Researcher: This site on a bacterial Lrp/AsnC family transcriptional regulator mixes greasy side chains with polar backbone groups. How does a binder cover the former without stranding the latter away from water?

The target is: MASLSSSSLDRIDLKILSLLQQEGRLSNVELAERVSLSPTPCLRRVKRLEDEGVIAFYRAELDRRKLGLGVTAFVCINIAEHGPKATEHFLASVDAIEEIVSCHVLSGQFDFLLEVVTPTLDHYASVMLDRLGGLPGVSALQTSFALRTAKSARRLPLAHLGS

The starting 83-residue minibinder is: ETPMQPLLRLARQAAGFLAELGEPDLADALAAIQKLVREIEEFEANRSKFSPEEVERALQEYAAKFYAIFQMFSRGVQRKHHQ

Folding the sequences together gives this model.
């Protein structure tokens, strides 16, 4: 997507993307009405956006609390050895842990930032003891618990593409 | 639910876990978390006496204490894996 420019997405494409980010279950008829198209050209645009990978996938956004996932932890990790092999080994091990819902390679004081989601603190502590502490090369591990999520990452900004 | 309740739940769960784990190396962390739970419980029992600003300051103070205590646990885990 780094090669995608604003000239490849027009105003109607951007409106479709904005609506689908907010209401992913809109029928094609409803979507077409909102962007002032008939259903056939609307469907063609949506299929193109999917085929080009601008729309990566569809998924439901789940409510963690209603599912009993009461703990969200942000975990900063350093590894002792640096380099592509050590990083790759660490990331492969992280990928195997279901409770880790995201992992970022960082440019700052820590090498990685993990988001870990568990039902309870006891569960998180077990993951930390049994899985996180044993990850390859871990030299530092710091946990911060989310007490409240004031804003969630629900929608990507699109303003830089339109005008 | 009050602003303190999410932190109190975490602190209570941490106290229970550390107590059940029974690791001698974590005895200081257990004592500290048990004290923190009692402090938060006392604050909540007297919550009506505090302004919204006072509640926010207390939350920040207790959250910082909880973070520090949990770091004692995290460092213990790291030592076991380096030994």
């Amino acid at each position: 997507m780094a090669s995608l420019s604003s000239s490849s997405l027009d105003r109607i494409d951007l409106k479709i993307l904005s609506l689908l980010q907010q209401e992913g279950r809109l029928s094609n008829v409803e979507l077409a009405e909102r962007v002032s198209l008939s259903p056939t050209p609307c469907l063609r645009r949506v299929k193109r956006l999917e085929d080009e990978g601008v729309i990566a996938f569809y998924r439901a956004e789940l409510d963690r609390r209603k599912l009993g996932l009461g703990v969200t932890a942000f975990v900063c990790i350093n590894i002792a050895e640096h380099g592509p092999k050590a990083t790759e080994h660490f990331l492969a091990s992280v990928d195997a842990i279901e409770e880790i819902v995201s992992c970022h390679v960082l440019s700052g004081q820590f090498d990685f930032l993990l988001e870990v989601v568990t039902p309870t603190l006891d569960h998180y502590a077990s993951v930390m003891l049994d899985r996180l502490g044993g990850l390859p090369g871990v030299s530092a591990l710091q946990t911060s618990f989310a007490l409240r999520t004031a804003k969630s990452a629900r929608r990507l900004p699109l303003a830089h593409l339109g005008s | 639910e009050t602003p303190m309740q999410p932190l109190l739940r975490l602190a209570r769960q941490a106290a229970g876990f550390l107590a059940e784990l029974g690791e001698p190396d974590l005895a200081d962390a257990l004592a500290a978390i048990q004290k923190l739970v009692r402090e938060i419980e006392e604050f909540e029992a007297n919550r009506s006496k505090f302004s919204p600003e006072e509640v926010e300051r207390a939350l920040q103070e207790y959250a910082a204490k909880f973070y520090a205590i949990f770091q004692m646990f995290s460092r213990g885990v790291q030592r076991k894996h380096h030994q």

Modeller: Comparing each candidate with the reference, the best design so far, offers clues. All structures and binding effects here are computed, not measured. Residues numbered above 100 are the target's; the rest are the binder's unless stated.

Researcher: S74, in binder helix 3, grazes M128, L141 and T143. Does S74M give better predicted affinity than the start?

Modeller: No, about equal, so serine stays. Methionine rests against M128, but F70 and F73 lose contact with that residue, possibly cancelling any gain.

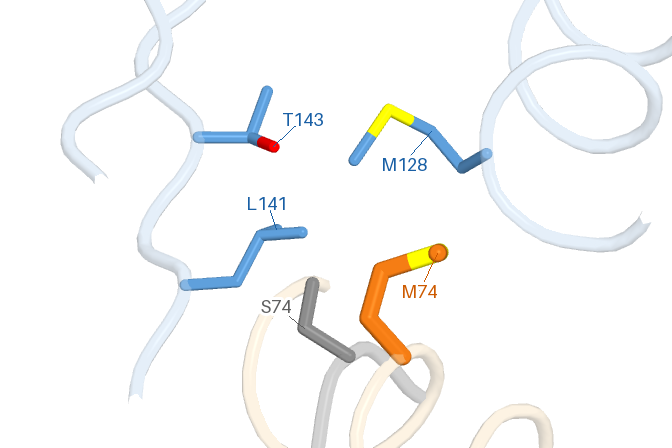
S74M beside target M128, L141 and T143, with the old side chain gray, the new orange and target residues blue. Throughout, dashed lines are the polar contacts of just the one model drawn; some don't hold up in repeat predictions, and the text doesn't count them.

Researcher: P6, in helix 1, lies against L147. Can P6T be regarded as beneficial?

Modeller: Yes, it is predicted to help and joins the reference. Threonine keeps that contact and hydrogen-bonds to L147's backbone, probably anchoring this loop. P3 also reaches R148, and R9 bonds to the backbone of target G70.

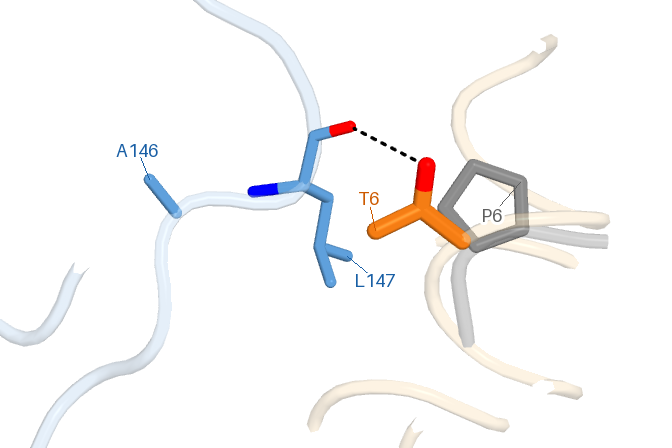
P6T beside target A146 and L147.

Researcher: Q78, in helix 3, only brushes A140 and L141. Is Q78M worse at binding?

Modeller: No, it's predicted to be better, and is kept. Methionine settles against V138 and S139, suggesting that a flexible nonpolar chain fits here better than an amide.

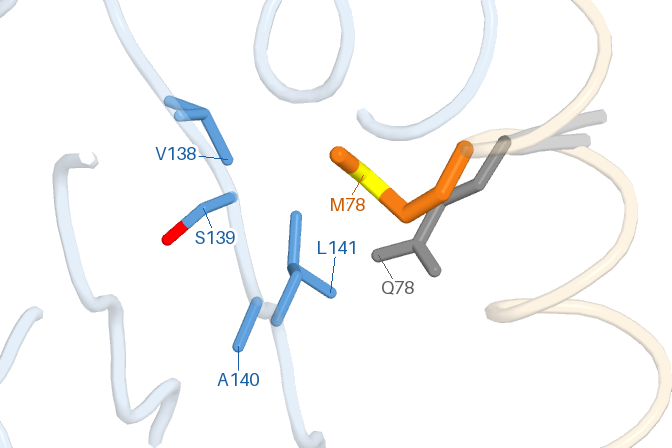
Q78M beside target V138, S139, A140 and L141.

Researcher: Q71, in helix 3, contacts Q142 and hydrogen-bonds to T143's backbone. Does Q71K improve affinity?

Modeller: No, predicted affinity is poorer. Lysine finds no stable partner, and Y67 loses contact with T143. The amide apparently suits this strand better.

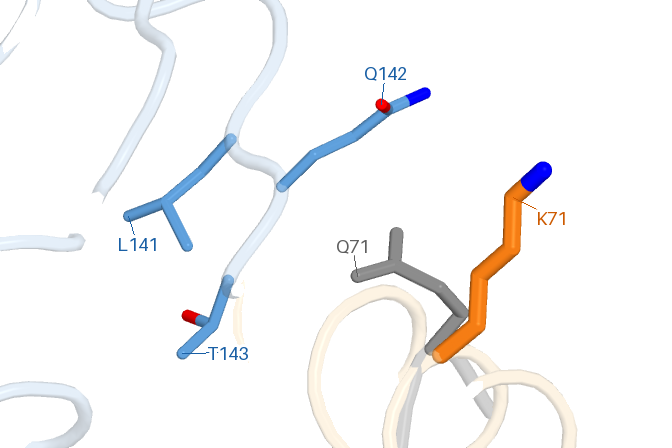
Q71K beside target L141, Q142 and T143.

Researcher: F70, in helix 3, nestles among Y124, M128, T143 and F145. Is F70K beneficial?

Modeller: No, it is predicted to be severely detrimental. No reliable bound arrangement emerges, plausibly because burying a charge in this largely nonpolar patch is costly.

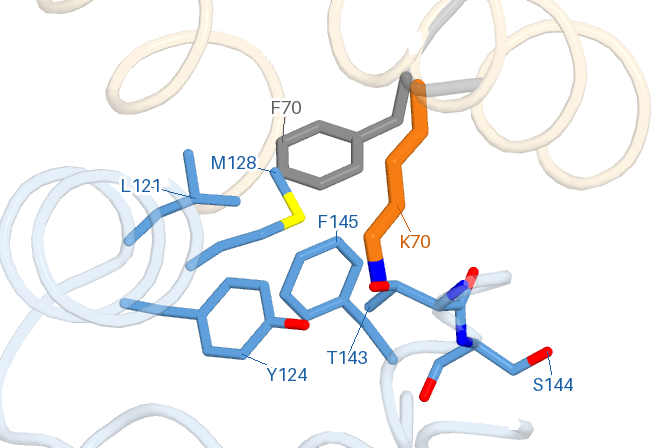
F70K overlaid on the reference's pose, beside target Y124, M128, T143 and F145.

Researcher: P3, early in helix 1, touches R148. Does P3I bind worse than the reference?

Modeller: No, they're predicted to be comparable, so proline stays. Isoleucine touches both L147 and R148, and E1 forms a salt bridge with target R65, but T6 loses its hydrogen bond, perhaps an even trade.

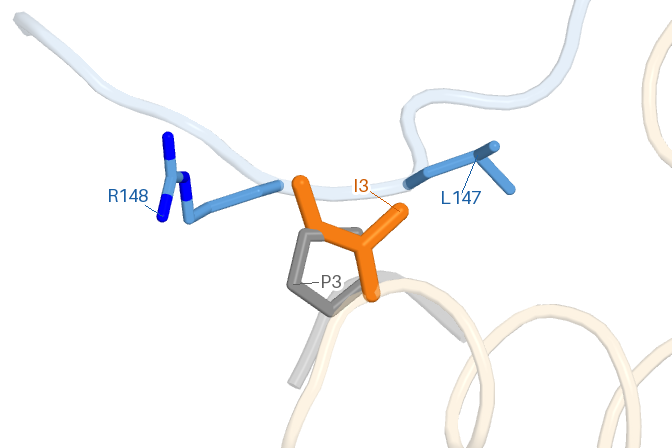
P3I beside target L147 and R148.

Researcher: A14, in helix 1, scarcely reaches L121, while S74 now rests on M128. Do A14L and S74E together improve affinity?

Modeller: Yes, predicted affinity improves, and both are kept. Leucine presses against L121. Glutamate contacts M128, L141, Q142 and T143, hydrogen-bonding to T143's backbone and side chain. These gains seemingly outweigh Q71's lost strand contacts and Y67's separation from T143, though neither change can take sole credit.

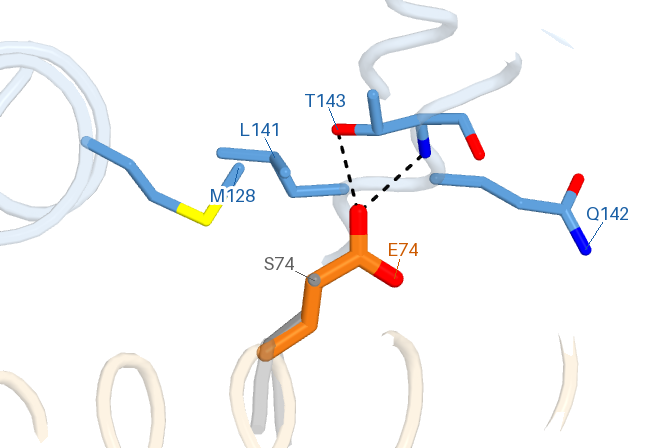
S74E beside target M128, L141, Q142 and T143.

Researcher: With E74 holding that strand, can E74Y be considered beneficial?

Modeller: No, it is detrimental in the prediction. Tyrosine still contacts M128 and L141 but lacks the T143 bonds, and H81 and H82 also lose contacts. Bulk seems a poor substitute for glutamate's hydrogen bonding.

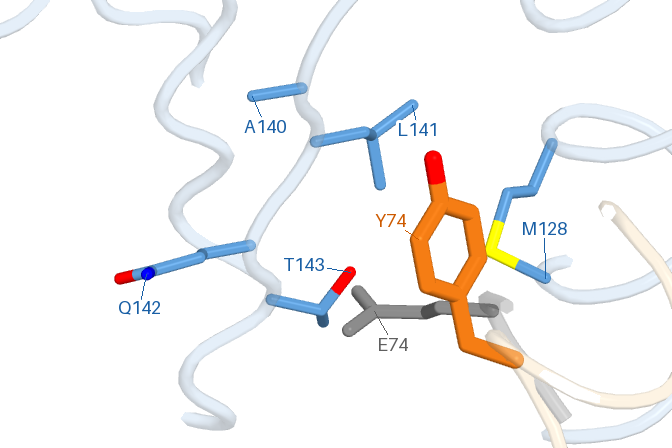
E74Y beside target M128, L141, Q142 and T143.

Researcher: G76, in helix 3, has no lasting target contact. Is G76F worse at binding?

Modeller: No, modelled binding is better, and it enters the reference. The ring meets L129, probably burying more nonpolar surface. Replacing glycine may also steady the helix.

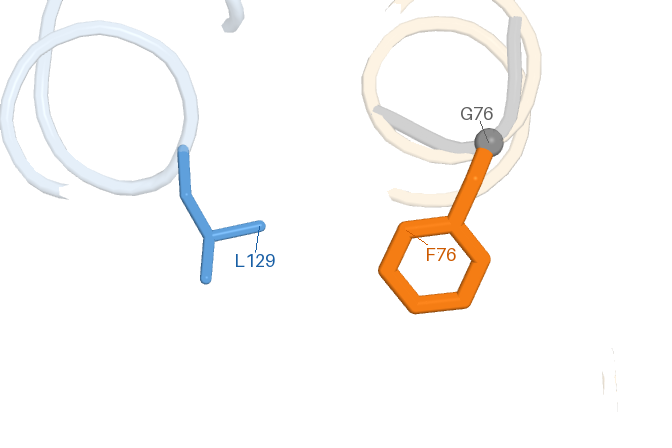
G76F beside target L129.

Researcher: Near helix 3's end, H81 bonds to L129's backbone and touches G133 and G134, while H82 bonds to the backbones of G133 and V138. Do H81T and H82V improve affinity?

Modeller: No, computed affinity is poorer. Threonine touches and bonds to G133, but valine makes no consistent contact. Lost backbone bonds may be responsible, though the changes aren't separated.

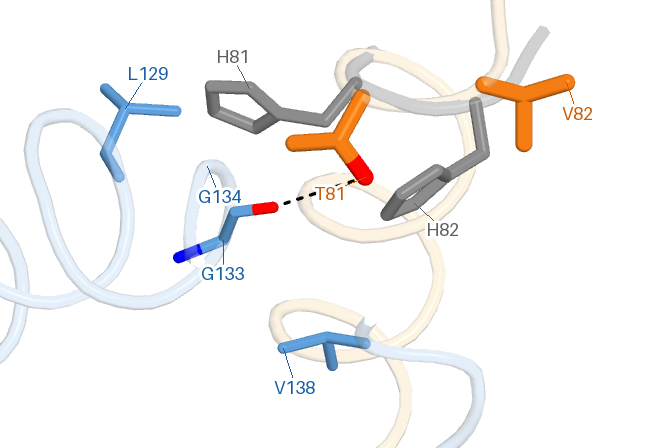
H81T and H82V beside target L129, G133, G134 and V138.

Researcher: F66, in helix 3, leans on L121 and F145. Does F66S benefit engagement?

Modeller: No, it is predicted to harm it. Serine holds neither partner, presumably being too small and polar to cover them.

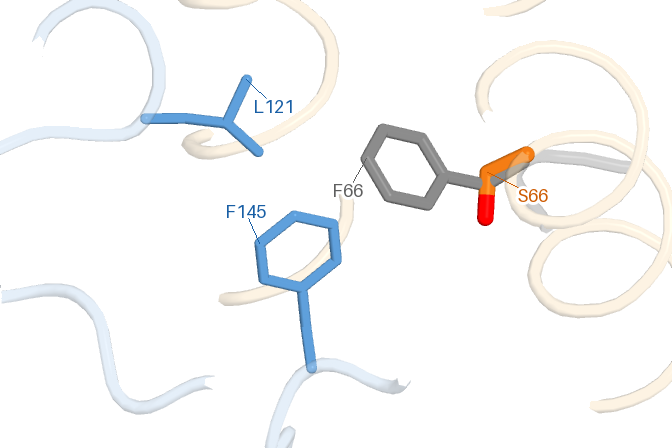
F66S beside target L121 and F145.

Researcher: F73, in helix 3, covers A125 and M128, while E74 bonds to T143. Is the candidate with F73Y and E74K worse at binding?

Modeller: Yes, far worse by prediction. Tyrosine keeps its predecessor's contacts, whereas lysine trades the T143 bonds for one to L141's backbone. L10, V77 and M78 also lose packing. I suspect lysine, which cannot accept hydrogen bonds, but tyrosine may contribute.

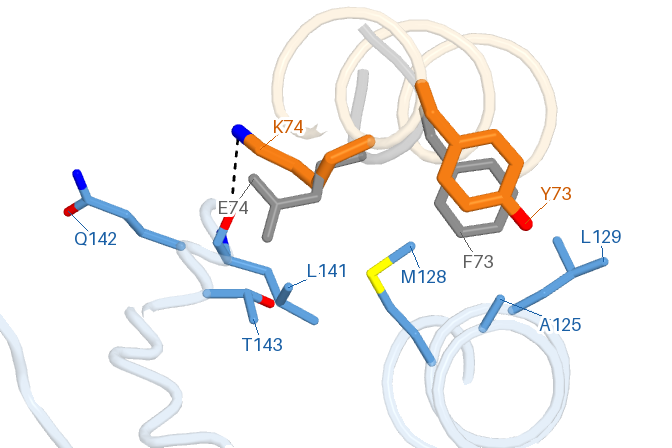
F73Y and E74K beside target A125, M128, L141 and T143.

Researcher: F70 now sits against Y124, T143 and F145. Does F70Q give better affinity?

Modeller: No, poorer affinity is expected. Glutamine retains only F145. Like lysine, it probably cannot replace the ring's broad nonpolar face.

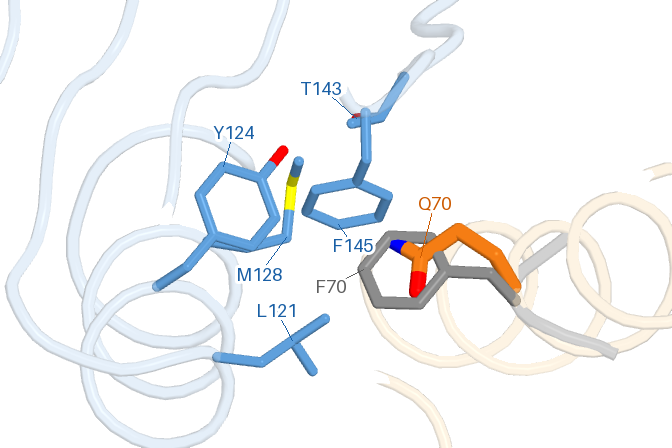
F70Q beside target Y124, T143 and F145.

Researcher: L10, in helix 1, touches L121 and F145, and E74 still bonds to T143. Are L10I and E74F beneficial together?

Modeller: No, they are predicted to be strongly detrimental. Isoleucine keeps both partners, while phenylalanine contacts M128 and L141 without bonding to T143. That echoes E74Y, although isoleucine's branching could also strain the helix.

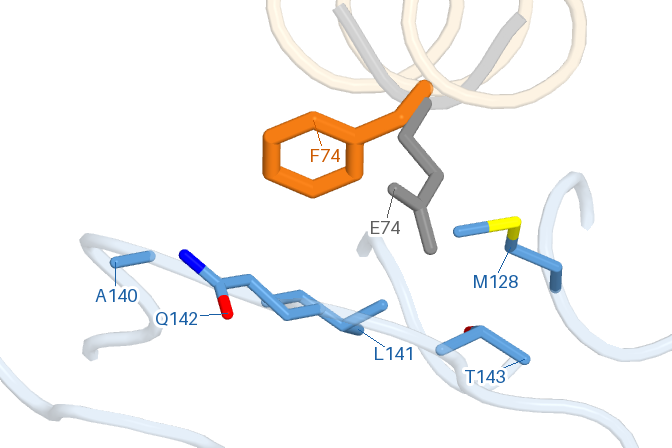
E74F beside target M128, L141, Q142 and T143.

Researcher: F73 covers A125 and M128, and M78 meets V138 and S139. Do F73I and M78S make binding worse?

Modeller: Yes, predicted binding is much worse. Isoleucine keeps only M128, serine just skims S139, and V77 loses M128. Shrinking both probably leaves the interface underfilled, with each one's share unknown.

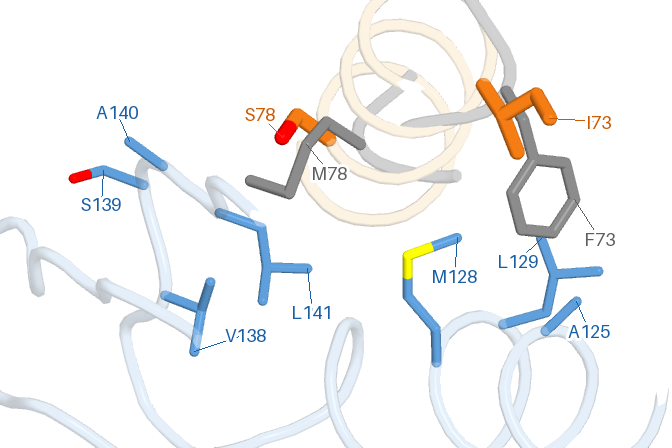
F73I and M78S beside target A125, M128, V138 and S139.

Researcher: Which candidate is best overall?

Modeller: The one carrying P6T, A14L, S74E, G76F and Q78M. It is predicted to bind far better than the start, with a confidently modelled interface.

Its sequence is: ETPMQTLLRLARQLAGFLAELGEPDLADALAAIQKLVREIEEFEANRSKFSPEEVERALQEYAAKFYAIFQMFERFVMRKHHQ

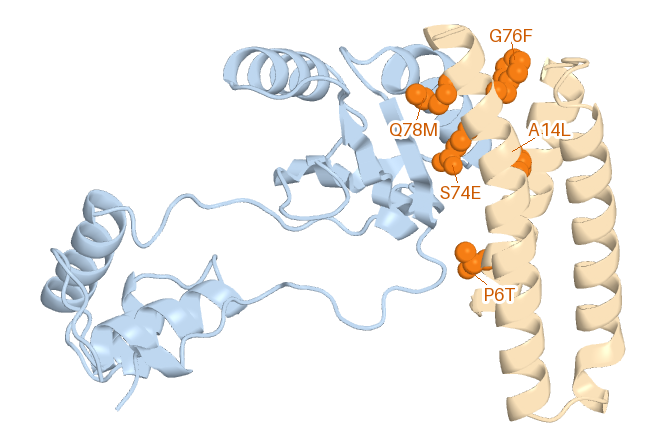
The final complex, with the target pale blue, the binder pale orange and side chains differing from the start as orange spheres.

Researcher: What does this target want from a binder?

Modeller: The predictions favor broad nonpolar coverage from helices 1 and 3. That means leucines at binder positions 10 and 14 against L121, phenylalanines at 66 and 70 around F145, rings at 73 and 76 along the helix bearing A125, M128 and L129, and methionine at 78 by V138.

They also favor polar side chains that reach target backbone: threonine at 6, histidines at 81 and 82, and glutamate at 74, bonding to T143. They disfavor polar replacements at 66 and 70, lysine at 71, shrinking 73 and 78 together, and exchanging E74's hydrogen bonds for bulk.